# A nanobody against a Bosea lathyri nuclease homologue

The nanobody covers a largely helical face of a nuclease homologue from Bosea lathyri, along with a neighbouring loop. Aromatic and aliphatic side chains lie among charged ones on this surface. All structures and binding effects described here are computed, not measured.

Target sequence: MVRLDGVEGPGASDVCLDETGAKWACGLQARAALHNLLAGSTLYCKPRQSLGPDQYTSRCVLGSVGGSNWTDRDLAFLLVELGWARPTGTMIERLAPYARAAQQGKLGLWRGDWSIAPPARVN

Starting nanobody: QVQLVETGGGLVQPGGSLRLSCTASGFSFSLYSTTWYRQAPGKQRELVAVILLLTGVTNYTDSVRGRFTISRDNTKNMVYLQMNSLKPEDTAVYYCNVWDSDSWGQGTQVTVSS

Numbering is sequential along each chain. At the outset, the binder's CDR1 meets target Trp70, Thr71 and Glu81, CDR2 lies across the helices from Leu78 to Leu107, and CDR3 reaches Phe77, Arg94 and Tyr98. Each variant is made from, and compared with, the best design so far, called the template.

## The three loops on the helical face

Isoleucine in place of Tyr32, with tryptophan in place of Val57, is predicted to weaken binding greatly. In the template, Tyr32 hydrogen-bonds to the backbone of target Trp70 and Thr71, and Val57 rests on target Leu107. The variant has no reliable pose, so neither mutation can be singled out.

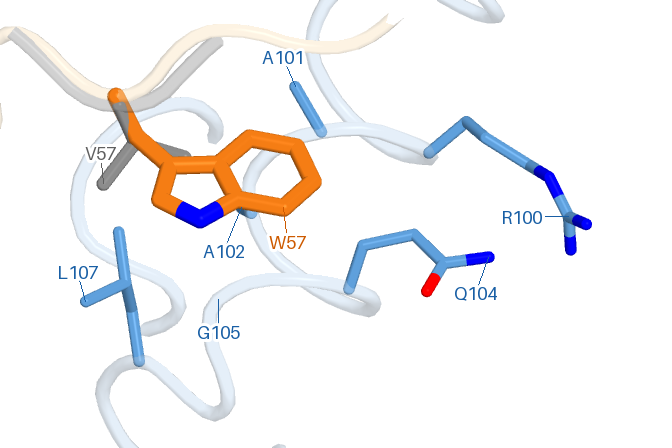
Tryptophan in place of Val57, overlaid on the earlier pose near target Gln104 and Leu107, with the old side chain gray, the new one orange and target residues blue. The close-ups each come from a single predicted structure, whose polar contacts are dashed; some don't hold up in repeat predictions, and the text doesn't count them.

With tyrosine in place of Trp99 and glycine in place of Asp100, predicted binding is improved. Tyr99 keeps the tryptophan's packing on target Phe77 and Tyr98, gives up Asp74, and hydrogen-bonds to the Phe77 backbone. Gly100 trades a salt bridge to target Arg94 for a backbone hydrogen bond, so that charge pair appears dispensable. This becomes the template.

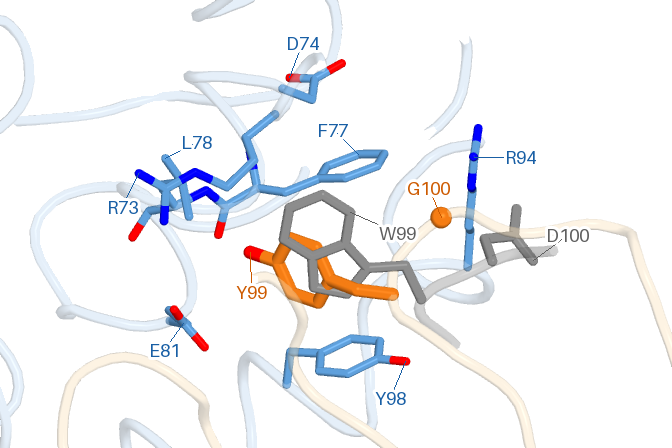
Tyrosine in place of Trp99 and glycine in place of Asp100, with target Phe77, Arg94 and Tyr98.

Valine in place of Ser33 and tyrosine in place of Leu54 give what is expected to be a much weaker binder, with no dependable pose. Valine cannot make the serine's hydrogen bond to target Glu81, and tyrosine may be too bulky where Leu54 meets target Leu78 and Leu82.

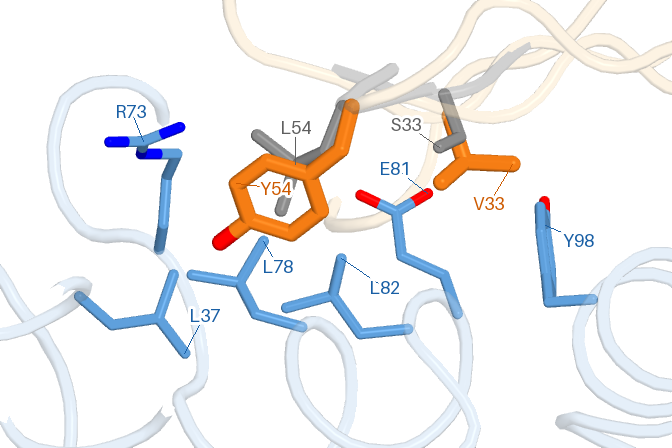
Valine in place of Ser33 and tyrosine in place of Leu54, overlaid on the earlier pose near target Leu78, Glu81 and Leu82.

The modelled interface deteriorates sharply with valine in place of Tyr32 and alanine in place of Leu54. Val32 loses the hydrogen bond to target Thr71 and finds no lasting contact. Ala54 still touches target Glu81 and Leu82 but falls short of Leu78. Both smaller side chains probably leave surface uncovered.

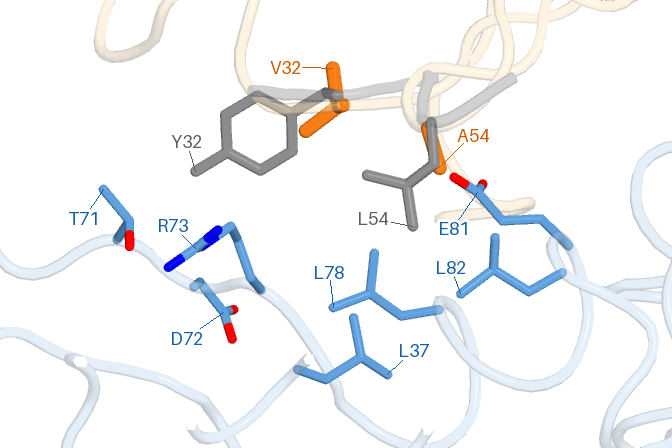
Valine in place of Tyr32 and alanine in place of Leu54, with target Thr71, Leu78 and Leu82.

## CDR2 and its neighbours in CDR1

Arginine in place of Leu52, together with asparagine in place of Thr55, is predicted to destabilize the complex severely. Leu52 lies against target Glu81, Tyr98, Ala101 and Ala102, and Thr55 against Leu107. No credible pose emerges, but a long, charged side chain plausibly fits badly in the leucine's mostly nonpolar site.

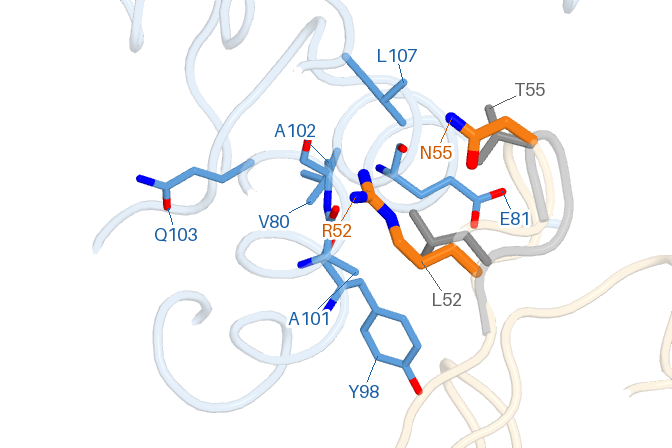
Arginine in place of Leu52 and asparagine in place of Thr55, overlaid on the earlier pose near target Tyr98, Ala101 and Leu107.

For aspartate in place of Val57 and threonine in place of Asn59, predicted binding is greatly reduced and the placement is uncertain. The template's Asn59 packs against target Ala101 and Gln104. Aspartate would put a charge where valine covers target Leu107, which may contribute.

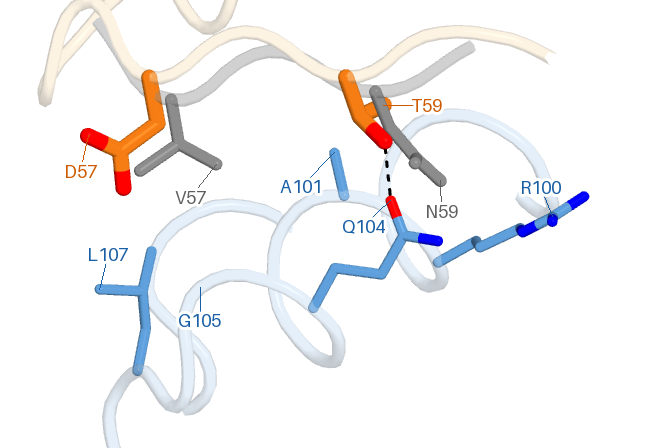
Aspartate in place of Val57 and threonine in place of Asn59, with target Ala101, Gln104 and Leu107.

Phenylalanine in place of Leu52 and proline in place of Leu53 are predicted to weaken binding drastically, again without a trustworthy pose. The ring could crowd the site by target Ala101 and Ala102. Proline has no amide hydrogen and could disrupt the backbone hydrogen bond from position 53 to target Glu81.

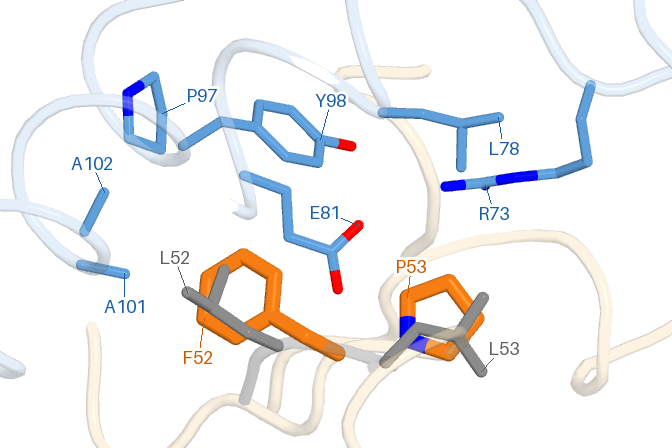
Phenylalanine in place of Leu52 and proline in place of Leu53, with target Glu81, Tyr98 and Ala102.

A variant with leucine in place of both Tyr32 and Asn59 is expected to be a far weaker binder. Leucine lacks the polar groups of the residues it replaces beside target Thr71 and Gln104, though with the pose unresolved the cause stays open.

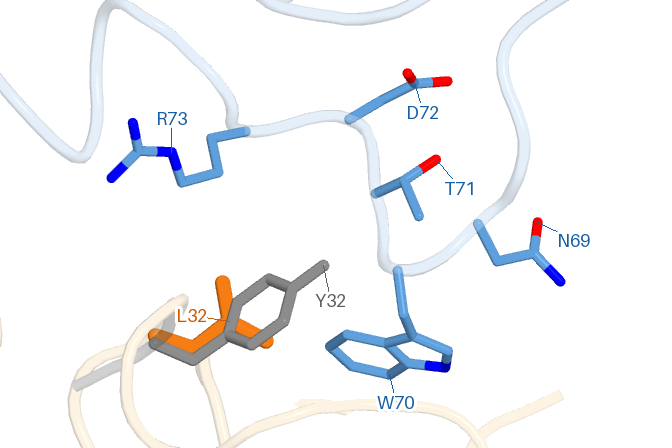
Leucine in place of Tyr32, overlaid on the earlier pose near target Trp70 and Thr71.

With serine in place of Gly26 and glutamate in place of Asn59, the modelled interface deteriorates markedly. Position 26 has no steady contact either way. Glu59 keeps the asparagine's packing and adds a salt bridge to target Arg100. However, binder Arg65 now sits near that same arginine, and binder Gly100 loses its bond to target Arg94, which may outweigh the new pairing.

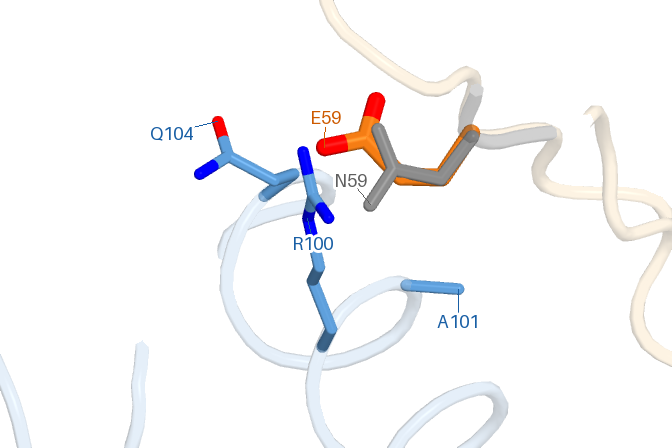
Glutamate in place of Asn59, with target Arg100, Ala101 and Gln104.

## Around the target's Trp70 loop and Phe77

Phenylalanine in place of Tyr32, with proline in place of Tyr99, is predicted to stabilize the complex. Phe32 gives up the hydrogen bond to target Thr71 and only grazes Trp70 and Asp72. Pro99 still packs on target Phe77 and Tyr98, without the tyrosine's hydrogen bond, and binder Leu53 loses its bond to target Glu81. The contacts do not explain the gain, although proline may stiffen CDR3. Both mutations are carried forward.

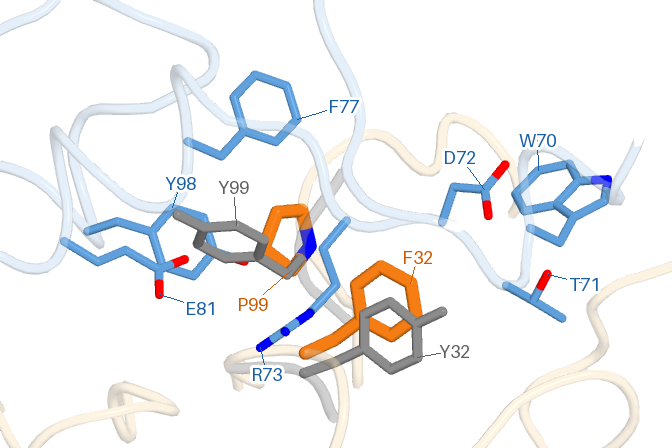
Phenylalanine in place of Tyr32 and proline in place of Tyr99, with target Trp70, Phe77 and Tyr98.

Serine in place of Thr55 and tyrosine in place of Gly100 are predicted to strengthen binding. Ser55 retains little contact with target Leu107. Where glycine offered a backbone bond to target Arg94, Tyr100 packs on Arg59, Asn69, Trp70, Asp74 and Phe77 and hydrogen-bonds to Arg59 and Asp74. In CDR1, Ser30 gains a backbone bond to target Arg73, and Leu31 shifts onto Trp70 and Thr71. The tyrosine is the likelier source of the gain, and this variant becomes the template.

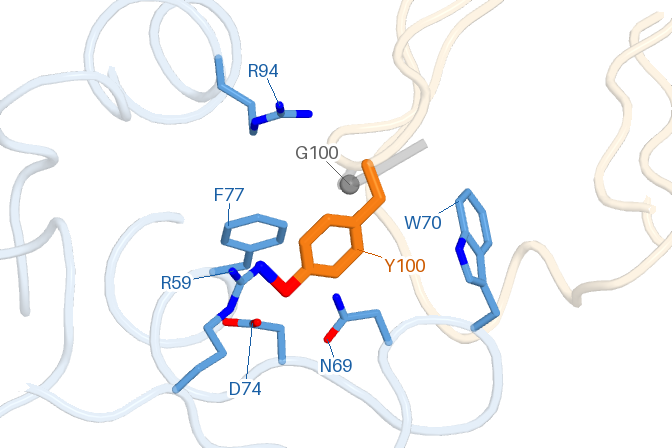
Tyrosine in place of Gly100, with target Arg59, Trp70, Asp74 and Phe77.

With glycine in place of Ser30 and alanine in place of Leu31, predicted binding is reduced. Gly30 loses the bond to target Arg73, and Ala31 touches that arginine instead of covering Trp70, Thr71 and Asp72. Binder Tyr100 also lets go of target Arg59, suggesting that CDR1 helps seat CDR3.

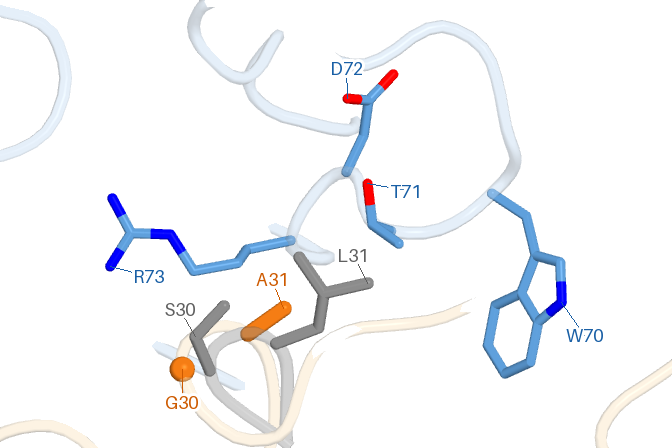
Glycine in place of Ser30 and alanine in place of Leu31, with target Trp70, Thr71 and Arg73.

Glutamate in place of Phe32 and phenylalanine in place of Tyr100 yield what is expected to be a weaker binder. Phe32 packs on target Trp70 in this template, whereas glutamate hardly reaches it. Phe100 keeps only target Asp74 and Phe77 and makes no hydrogen bonds, so the missing hydroxyl probably matters.

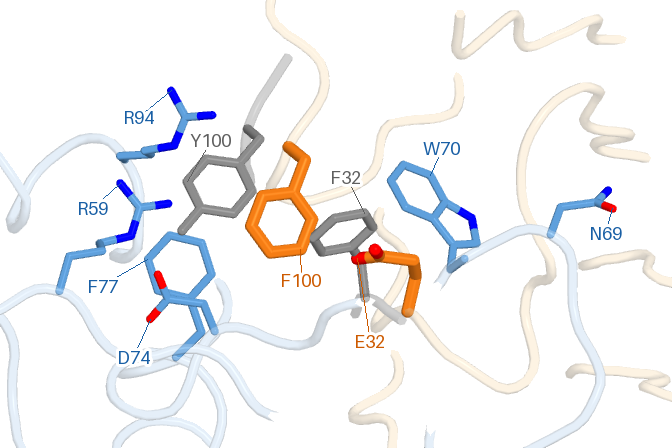
Glutamate in place of Phe32 and phenylalanine in place of Tyr100, with target Arg59, Trp70 and Asp74.

Arginine in place of Ser33, with aspartate in place of Tyr100, is predicted to destabilize the complex substantially. Arg33 turns the hydrogen bond with target Glu81 into a salt bridge, but Asp100 merely brushes target Arg59 and Arg94. Binder Phe27 and Leu31 also leave target Trp70. The charge pair does not appear to repay the lost packing.

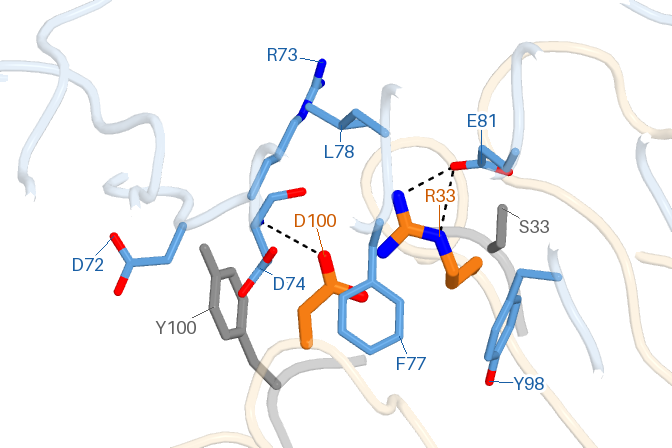
Arginine in place of Ser33 and aspartate in place of Tyr100, with the earlier binder overlaid on the new pose near target Asp74, Phe77 and Glu81.

## CDR2 and the edges of CDR1

The modelled interface deteriorates greatly with isoleucine in place of Leu52 and alanine in place of Asn59. Ile52 keeps the leucine's contacts except target Ala102, and Ala59 still meets target Ala101 and Gln104. These local differences seem small for such a loss, but CDR1 also loosens from target Trp70, Asp72 and Arg73, perhaps because the binder shifts.

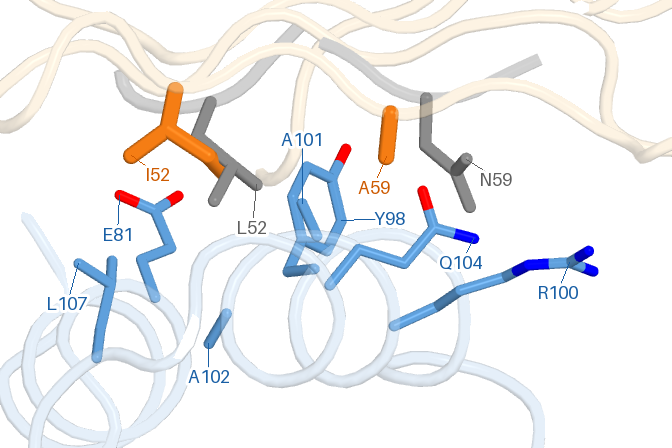
Isoleucine in place of Leu52 and alanine in place of Asn59, with target Ala101, Ala102 and Gln104.

Tryptophan in place of Phe32 and arginine in place of Leu53 are predicted to weaken binding. The larger ring moves from target Trp70 to Thr71 and Asp72, and binder Val2 and Phe27 lose Trp70 too. Arg53 forms a salt bridge with target Glu81, but gives up the template's backbone bond there and its packing on Arg73. Uncovering Trp70 may be the main cost.

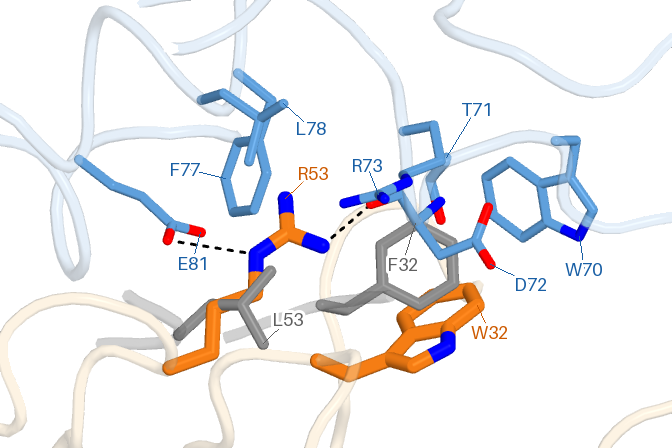
Tryptophan in place of Phe32 and arginine in place of Leu53, with target Trp70, Arg73 and Glu81.

With glutamine in place of Gly26 and arginine in place of Asn59, predicted binding is sharply reduced, and no convincing pose remains. Gly26 only skims target Trp70 in the template. Arginine at binder position 59 would bring positive charge near target Arg100, a possible but unconfirmed cause.

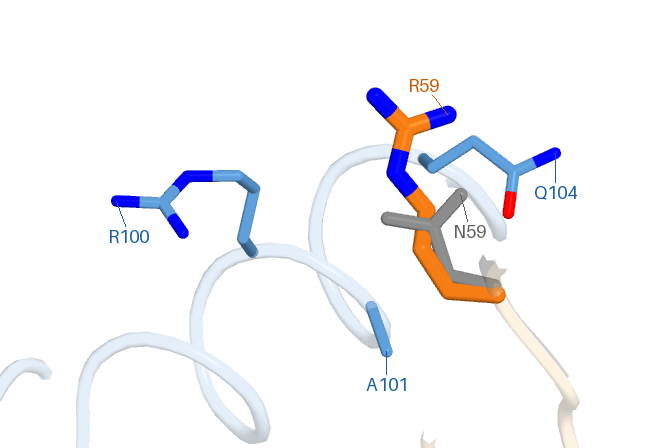
Arginine in place of Asn59, overlaid on the earlier pose near target Arg100, Ala101 and Gln104.

## What this surface asks of a binder

The best design carries Phe32, Ser55, Pro99 and Tyr100. It has a confidently modelled interface and is expected to be a much stronger binder than the starting nanobody.

Final sequence: QVQLVETGGGLVQPGGSLRLSCTASGFSFSLFSTTWYRQAPGKQRELVAVILLLSGVTNYTDSVRGRFTISRDNTKNMVYLQMNSLKPEDTAVYYCNVPYSDSWGQGTQVTVSS

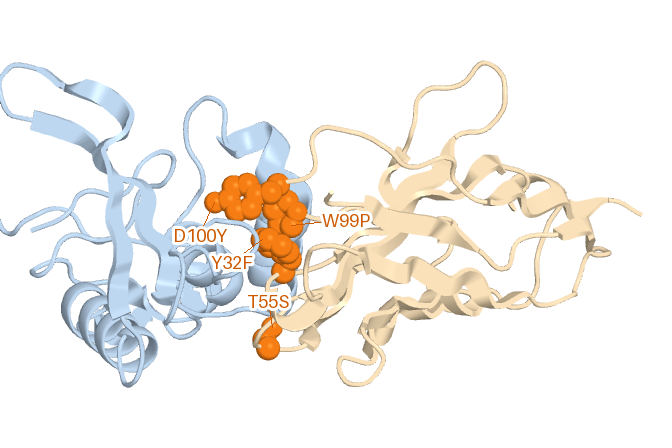
The final complex, with the target pale blue, the binder pale orange and side chains that differ from the start as orange spheres.

The predictions favor nonpolar cover for target Trp70, supplied by binder Val2, Phe27, Leu31, Phe32 and Val98. In CDR3, they favor proline at 99 against target Phe77 and Tyr98, and tyrosine at 100, whose ring and hydroxyl suit the site by target Arg59 and Asp74.

Along the helices, they favor keeping binder Ser33 and the Leu53 backbone by target Glu81, leucines at 52 and 54, valine at 57 and asparagine at 59. Because mutations came in pairs, these individual preferences remain inferences.

The modelled results argue against aliphatic, acidic or larger side chains at binder position 32, against reshaping Leu52 or Asn59, and against trading packing for charge: every variant that gains a salt bridge at a mutated position is predicted to bind more weakly.